# Mutating a nanobody against a Bradyrhizobium DUF6894 protein

The target is a DUF6894 domain-containing protein from Bradyrhizobium.

Target sequence: MPRFYFDYHDCNEVIIDDVGYDLSDRLAVRRLALESLGQAILDGASRNVLGQLAIEVRDAAGPVLRVSATIEMEEPRR

Starting nanobody, numbered sequentially rather than by an antibody scheme: EVQLVESGGGLVQPGGSLRLSCAASGFLFHVYGMSWVRQAPGKGLEWIGRISNGGKTNYNPSLKSLVTISRDNSKNTLYLQMNSLRAEDTATYYCARDRYPGGGGYSGSLGGLAYWGQGTTVTVSS

Predicted structure:
């Protein structure tokens, strides 16, 4: 089963995956990456995590997929 | 979906040892710190300790000599080793995941935990 490495980035953290996840195909990779990004956005809301969040997926041959979101908060003049 | 499933509970004699496991799925296990928490019958929750996403441990000072927390990121599994068990260690033991990615800003309090397992019961009795 292929092994993929999921590196996580946000404005506060960079977390490199040095172990990896055994996943059967690229659809499973895409699903885990997108779901994890969404979880991080939801969880970060109470902490005002702003700017870019990203998950960078690699395999033995190099980069495979990058998913990201950019969160901006704009408060109009009162 | 975040899932945490504890196992390894049961009946153990005083002075014995036990290893609990927590199987994690539905999230990037390597990204989050994890904690063990217990609740004795009729008592409140007691934080046992935490292991960071990078493997650094912090323990409740009153339990530090009795417990060891470890993780195996290749198996998405958190462990609690308990030694020299006493009747007062009878409790339901929970694993819990940190609310946020990474290890920064967490104090080892219950307030930093977002997702909990169902618990596994340990009974220490003659």
């Amino acid at each position: 089963m292929p092994r993929f490495y999921f590196d996580y980035h946000d404005c506060n953290e960079v977390i490199i995956d040095d172990v990896g996840y055994d996943l059967s195909d690229r659809l499973a990779v895409r699903r885990l990456a997108l779901e994890s990004l969404g979880q991080a956005i939801l969880d970060g809301a109470s902490r005002n995590v702003l700017g870019q969040l990203a998950i960078e997926v690699r395999d033995a041959a190099g980069p495979v997929l990058r998913v990201s979101a950019t969160i901006e908060m704009e408060e109009p003049r009162r | 979906e975040v899932q945490l499933v504890e196992s390894g509970g049961g009946l153990v004699q005083p002075g014995g040892s036990l290893r609990l496991s927590c199987a994690a799925s539905g999230f990037l296990f390597h990204v989050y710190g994890m904690s063990w928490v217990r609740q004795a019958p009729g008592k409140g929750l007691e934080w046992i300790g935490r292991i960071s996403n990078g493997g650094k441990t912090n323990y409740n000072p009153s339990l530090k000599s009795l417990v060891t927390i470890s993780r195996d990121n290749s198996k998405n599994t958190l462990y609690l080793q308990m030694n020299s068990l006493r009747a007062e260690d009878t409790a339901t033991y929970y694993c819990a995941r940190d609310r946020y990615p990474g290890g920064g800003g967490y104090s080892g309090s219950l307030g930093g935990l977002a997702y909990w397992g169902q618990g596994t019961t340990v009974t220490v009795s003659s």

Every structure and binding outcome here comes from computation, not experiment.

## Round 1: L28P and H30Y

Q: How would you rate the binder mutations L28P and H30Y?

A: Most likely very harmful, with no reliable pose predicted. In the binder's CDR1 loop, Leu28 rests against target Phe6, Tyr21, Leu32 and Ser36. Binder His30 nestles among target Phe6, Asp17 and Tyr21, hydrogen-bonding to Tyr21 and the Phe6 backbone. Either loss could be responsible. The starting design remains the reference, our best so far.

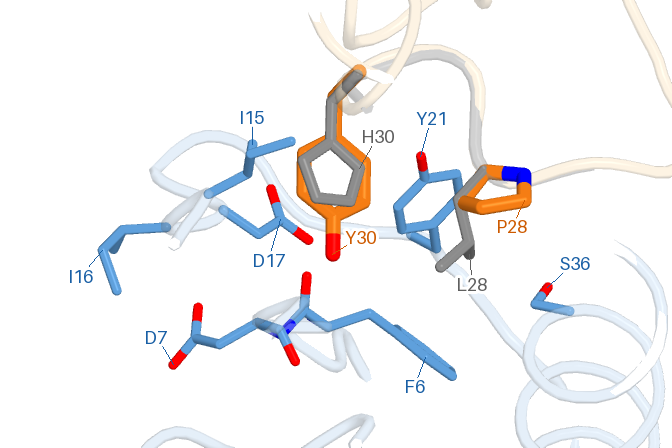
L28P and H30Y (old side chains gray, new orange) are overlaid on the reference pose near target Phe6, Asp17, Tyr21 and Ser36 (blue). Each close-up shows one of several predicted models, with close polar atoms joined by dashes; some don't hold up in repeat predictions, and the text doesn't count them.

## Round 2: H30V

Q: With H30V alone, would the binder hold on more firmly?

A: No, far less firmly, by prediction, and no convincing complex forms. Valine has neither histidine's flat ring nor its hydrogen-bonding nitrogens, suggesting that this site needs shape and polarity together.

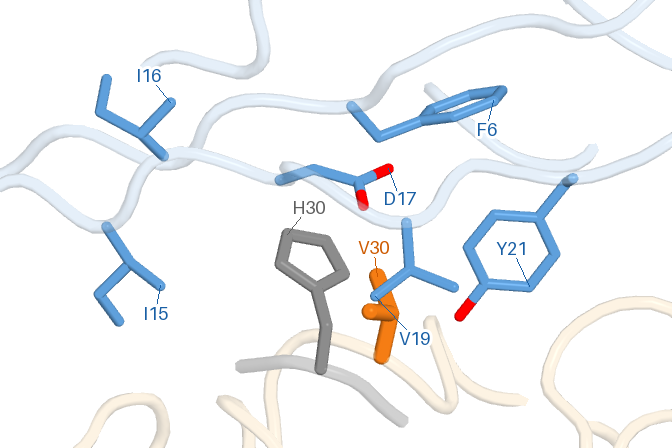
H30V is shown with target Phe6, Asp17 and Tyr21.

## Round 3: Y32F and G103I

Q: Are Y32F and G103I likely to harm binding?

A: No, they are predicted to help, and both enter the reference. Binder Tyr32 only grazes target Asp43, and Phe32 has no stable partner. In CDR3, binder Ile103 brushes target Glu13 just as glycine does. These contacts do not explain the gain.

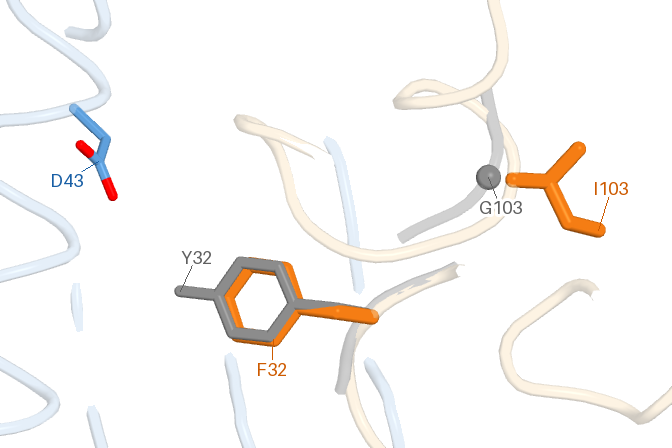
Y32F and G103I are shown with target Asp43.

## Round 4: H30L and P101E

Q: What do H30L and P101E do to the interaction?

A: They loosen it greatly in the model, leaving the pose uncertain. Leucine cannot make the side-chain hydrogen bonds of binder His30, while glutamate puts a charge where binder Pro101 meets target Tyr8. Either could be costly, and neither is kept.

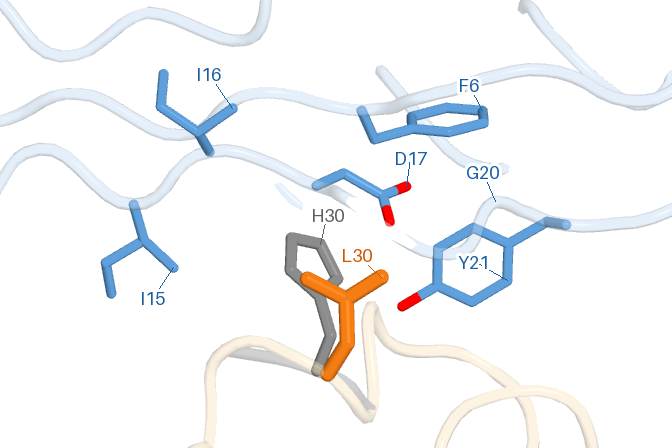
H30L is overlaid on the reference pose near target Phe6, Asp17 and Tyr21.

## Round 5: F27L and P101Y

Q: How do F27L and P101Y rate as changes to binding?

A: Neutral, by prediction, so the reference stands. Binder position 27 only skims the target either way. Binder Tyr101 leans on target Arg47, whereas proline meets Tyr8. Elsewhere, binder Phe32 gains target Gln39 and Asp43, while binder Val31 loses target Ile15. Such exchanges may roughly cancel.

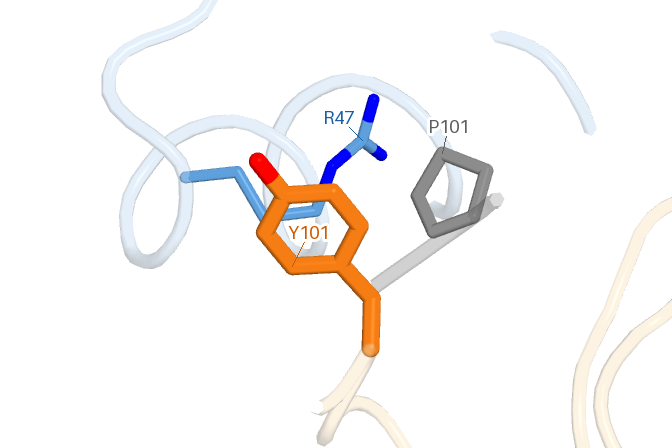
P101Y appears beside target Arg47, with the reference overlaid on the new pose.

## Round 6: Y100N

Q: Would Y100N give the binder a firmer hold?

A: No, the predicted hold is weaker. Binder Tyr100 lies against Asp43 and Arg47 on a target helix and hydrogen-bonds to Ser46. Asparagine scarcely reaches that serine, and the pose shifts, costing binder His30 its backbone bond to target Tyr21. The broad ring probably helps seat the binder.

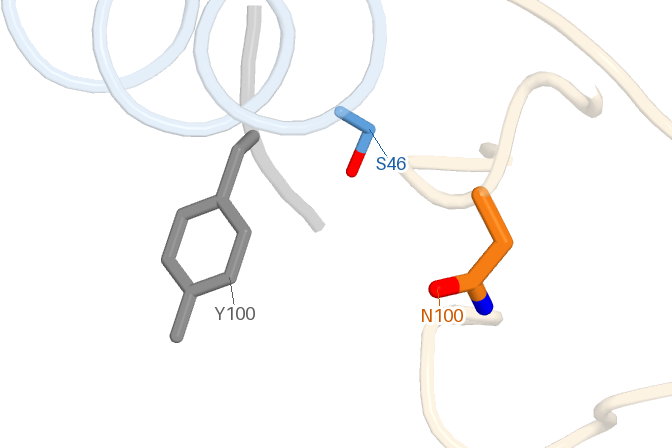
Y100N appears beside target Ser46, with the reference overlaid on the new pose.

## Round 7: N53V and R99P

Q: Should we expect N53V and R99P to hurt binding?

A: Yes, severe harm is predicted, with no dependable pose. Binder Asn53, in CDR2, hardly meets target Ile15, whereas binder Arg99 presses against target Asp43. Proline restricts the backbone and may distort CDR3, though its effect cannot be separated from valine's.

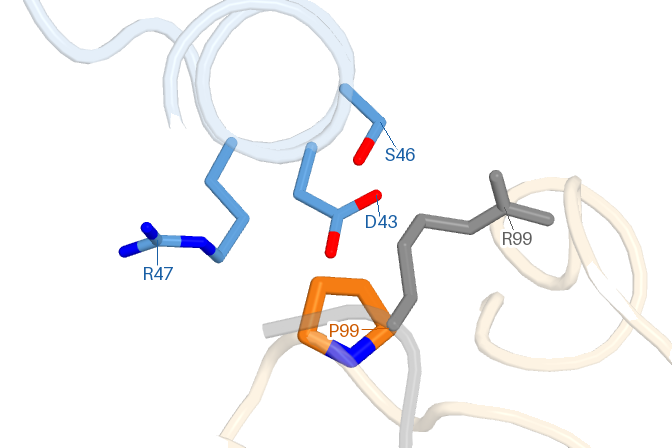
R99P is shown with target Asp43, Ser46 and Arg47.

## Round 8: L28N

Q: What happens to the interaction with L28N?

A: It is predicted to loosen sharply, and the binder finds no clear placement. In the reference, binder Leu28 occupies a largely hydrophobic patch of target Phe6, Tyr21, Leu32, Ser36 and Ile55. Asparagine branches similarly but is polar, and burying its amide there is probably unfavorable.

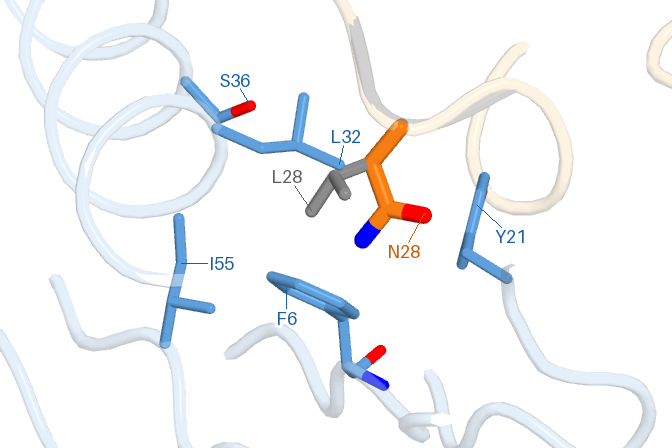
L28N is overlaid on the reference pose near target Phe6, Tyr21 and Leu32.

## Round 9: L28Q and R97Y

Q: What rating would you give L28Q with R97Y?

A: Very harmful, by prediction, with no trustworthy pose. Glutamine brings another amide to the hydrophobic patch, and tyrosine cannot reproduce the salt bridge from binder Arg97 to target Asp43. How much each contributes is unknown.

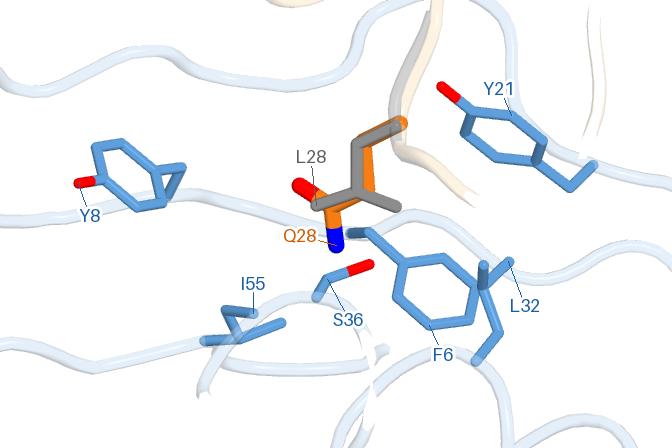
L28Q is overlaid on the reference pose near target Phe6, Tyr21 and Leu32.

## Round 10: H30E and G102N

Q: Would a binder carrying H30E and G102N grip more firmly?

A: No, its computed grip is far weaker and its pose unresolved. Replacing binder His30 with glutamate removes the ring and may repel target Asp17. Binder Gly102 only grazes target Glu13 and Ile15, though its flexibility could also matter.

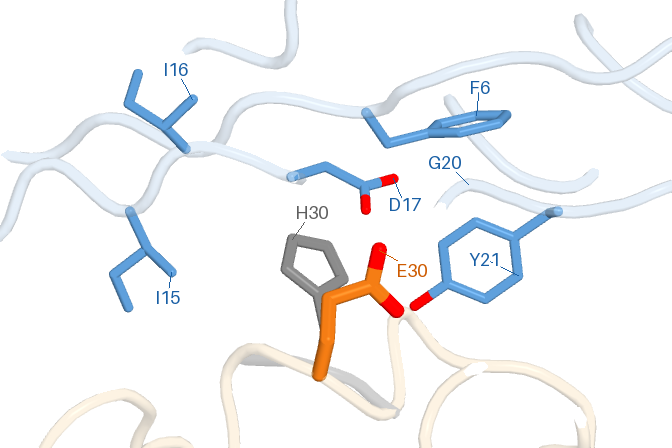
H30E is overlaid on the reference pose near target Phe6, Asp17 and Tyr21.

## Round 11: P101T

Q: Is P101T likely to harm binding?

A: Yes, the predicted harm is large. Binder Pro101 rests on target Tyr8, but threonine merely brushes target Asp43, Ser46 and Arg47. The pose moves, and although new contacts appear, CDR1 loses backbone bonds to target Gln39 and Tyr21. Proline's ring may both shape the loop and supply a packing surface.

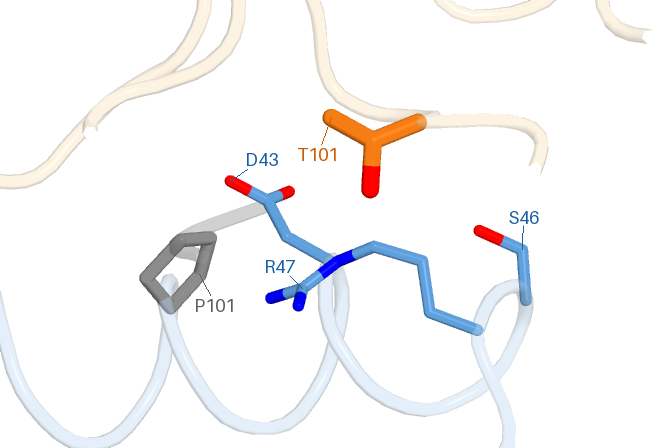
P101T appears near target Asp43, Ser46 and Arg47, with the reference overlaid on the new pose.

## Round 12: L28V and Y115L

Q: How do L28V and Y115L affect the interaction?

A: They greatly loosen it in the prediction, leaving no settled pose. Valine is hydrophobic but may be too short to fill the space around binder Leu28. Binder Tyr115 touches and hydrogen-bonds to target Asp43, and leucine lacks its hydroxyl. Either change could explain the decline.

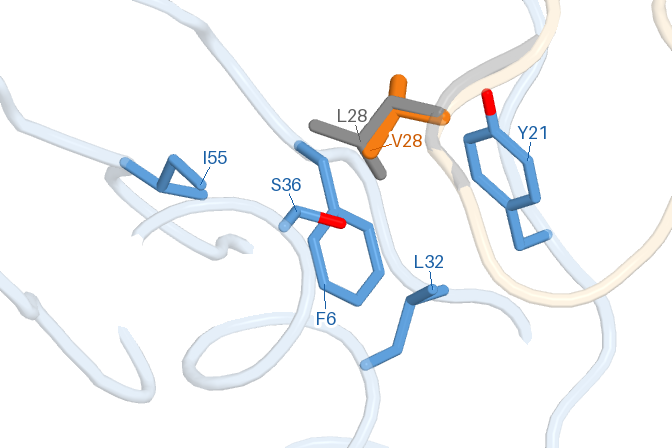
L28V is overlaid on the reference pose near target Phe6, Leu32 and Ile55.

## Round 13: P101M

Q: How would you judge P101M?

A: Most likely very harmful, and no credible complex is modelled. Methionine could in principle lie against target Tyr8 as binder Pro101 does, so hydrophobicity alone seems insufficient. A flexible chain may be a poor substitute for a ring.

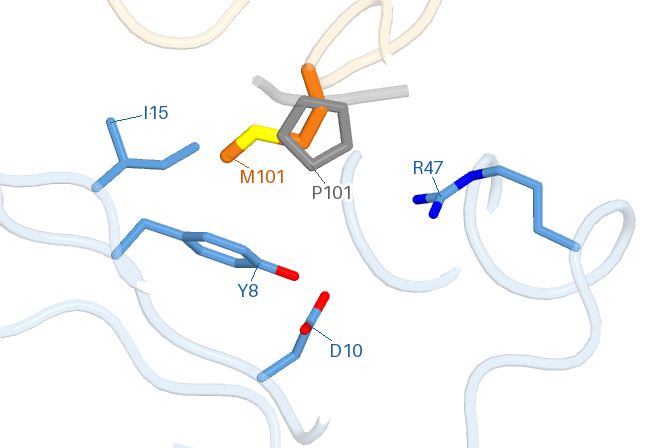
P101M is shown with target Tyr8, Asp10, Ile15 and Arg47.

## Round 14: L28G and P101A

Q: With L28G and P101A, would the binder hold on more firmly?

A: No, much less firmly, by prediction, and its placement is uncertain. Glycine removes the side chain that meets target Phe6, Tyr21 and Leu32, while alanine removes the ring beside target Tyr8. Both probably sacrifice packing and slacken their loops.

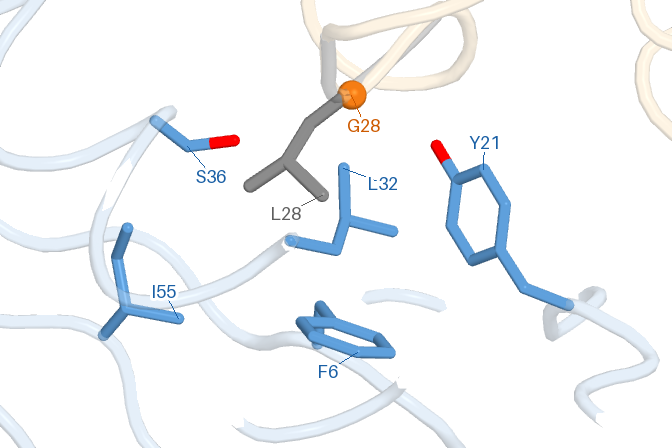
L28G is overlaid on the reference pose near target Phe6, Tyr21 and Leu32.

## Round 15: F27H and Y115R

Q: Are F27H and Y115R likely to damage binding?

A: Yes, the model predicts heavy damage and no reliable pose. Arginine might seem a natural replacement for binder Tyr115 beside negative target Asp43, but attraction also needs suitable geometry. Binder Phe27 makes only glancing contacts, yet may support CDR1. The cause remains open.

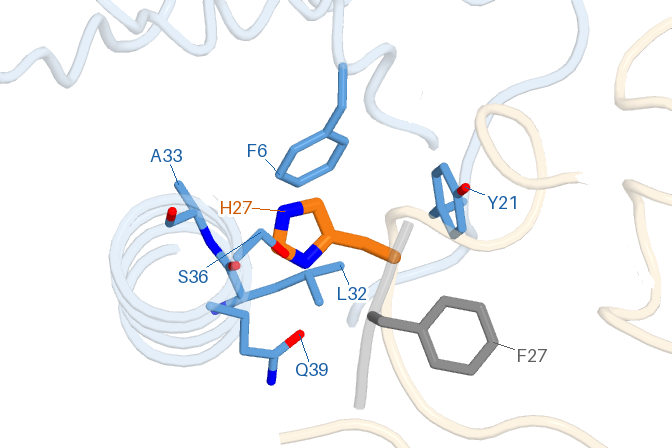
F27H is overlaid on the reference pose near target Tyr21, Leu32, Ser36 and Gln39.

## Round 16: Y100K

Q: What does Y100K do to the interaction?

A: It is predicted to loosen it greatly. Binder Tyr100 spans target Asp43, Ser46 and Arg47, whereas lysine only skims Ser46 and does not pair with Asp43. The pose shifts, and CDR1 loses contacts. As with asparagine, the missing aromatic ring is a plausible cause.

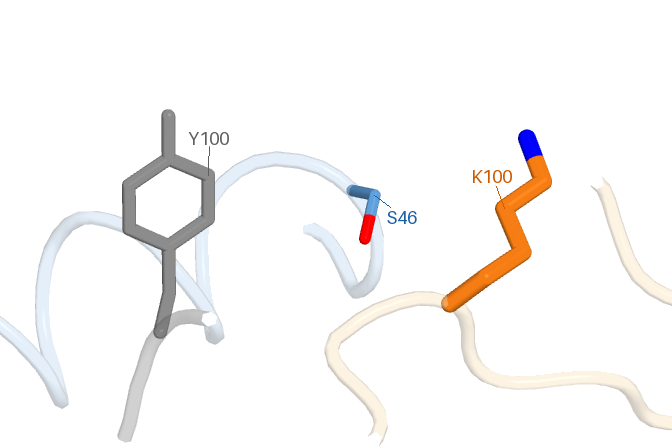
Y100K appears beside target Ser46, with the reference overlaid on the new pose.

## Round 17: V31L and R99S

Q: How would you rate V31L with R99S?

A: Beneficial, by prediction, and both join the reference. Binder Val31 touches target Tyr8 and Ile15, and leucine retains only Ile15. Binder Ser99 still meets target Asp43, so a positive charge seems unnecessary there.

Elsewhere, binder Phe32 gains target Gln39, and binder Tyr100 gains target Ala40 and a hydrogen bond to the Ser36 backbone. Binder Leu28 gives up target Ser36 and Ile55. A better fit along the helix may outweigh the losses, but neither mutation earns the credit alone.

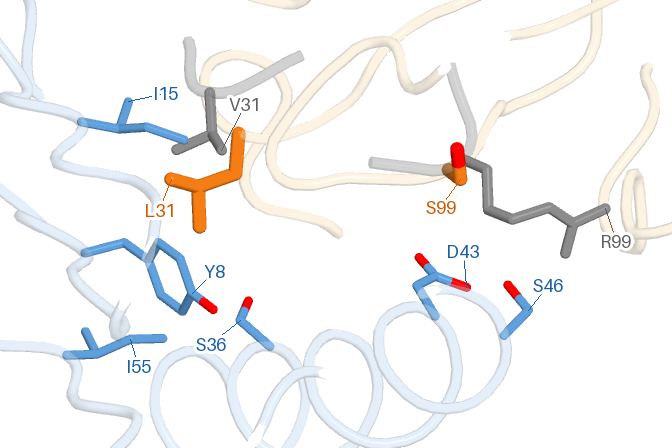
V31L and R99S are shown with target Tyr8, Ile15, Ser36 and Asp43.

## Round 18: G105P

Q: Would G105P make the binder hold on more firmly?

A: Yes, the predicted hold is firmer, and the mutation is kept. Neither glycine nor proline at binder position 105 makes a lasting target contact, so direct contact does not explain the gain. Proline may steady CDR3 in a useful shape.

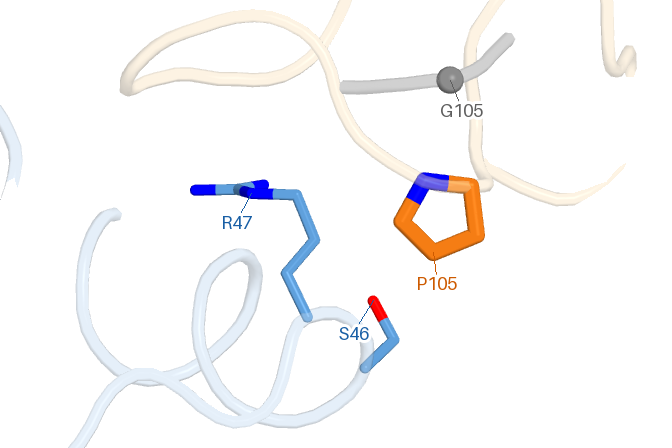
G105P is shown with target Ser46 and Arg47, with the reference overlaid on the new pose.

## The resulting design

The best design carries V31L, Y32F, R99S, G103I and G105P. Its predicted binding is far better than the starting design's, with moderate confidence in the modelled interface.

Final sequence: EVQLVESGGGLVQPGGSLRLSCAASGFLFHLFGMSWVRQAPGKGLEWIGRISNGGKTNYNPSLKSLVTISRDNSKNTLYLQMNSLRAEDTATYYCARDSYPGIGPYSGSLGGLAYWGQGTTVTVSS

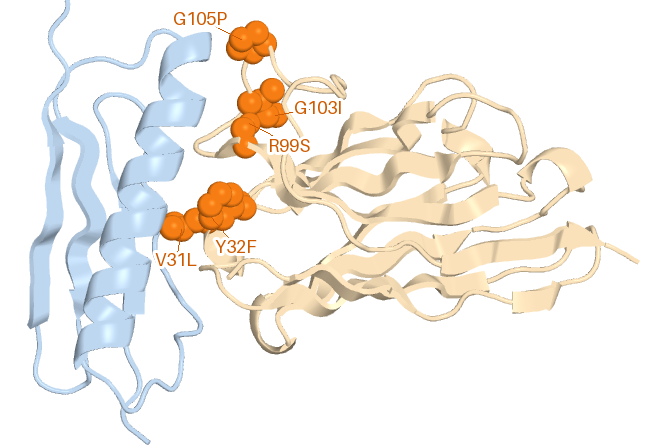
The final complex shows the target in pale blue and the binder in pale orange, with mutated side chains as orange spheres.

## What this target wants from a binder

In CDR1, the predictions favor a hydrophobic leucine at position 28 against target Phe6, Tyr21 and Leu32. At binder position 30 they favor histidine, which packs and hydrogen-bonds with target Phe6 and Tyr21. Binder Leu31 and Phe32 add nonpolar surface against target Ile15 and Gln39, respectively.

In CDR3, they favor rings at positions 100 and 101. In the final model, binder Tyr100 lies against target Tyr8, Ser36, Gln39 and Ala40, and binder Pro101 meets target Tyr8, Glu13 and Arg47. A small serine suffices at binder position 99, and proline is preferred at 105. Binder Arg97 ends up hydrogen-bonded to target Gln39, but neither it nor binder Tyr115 is tested alone.

The predictions argue against making binder Leu28 polar, replacing His30, or trading the rings of Tyr100 and Pro101 for open chains. They favor keeping these anchors and varying the loop positions around them.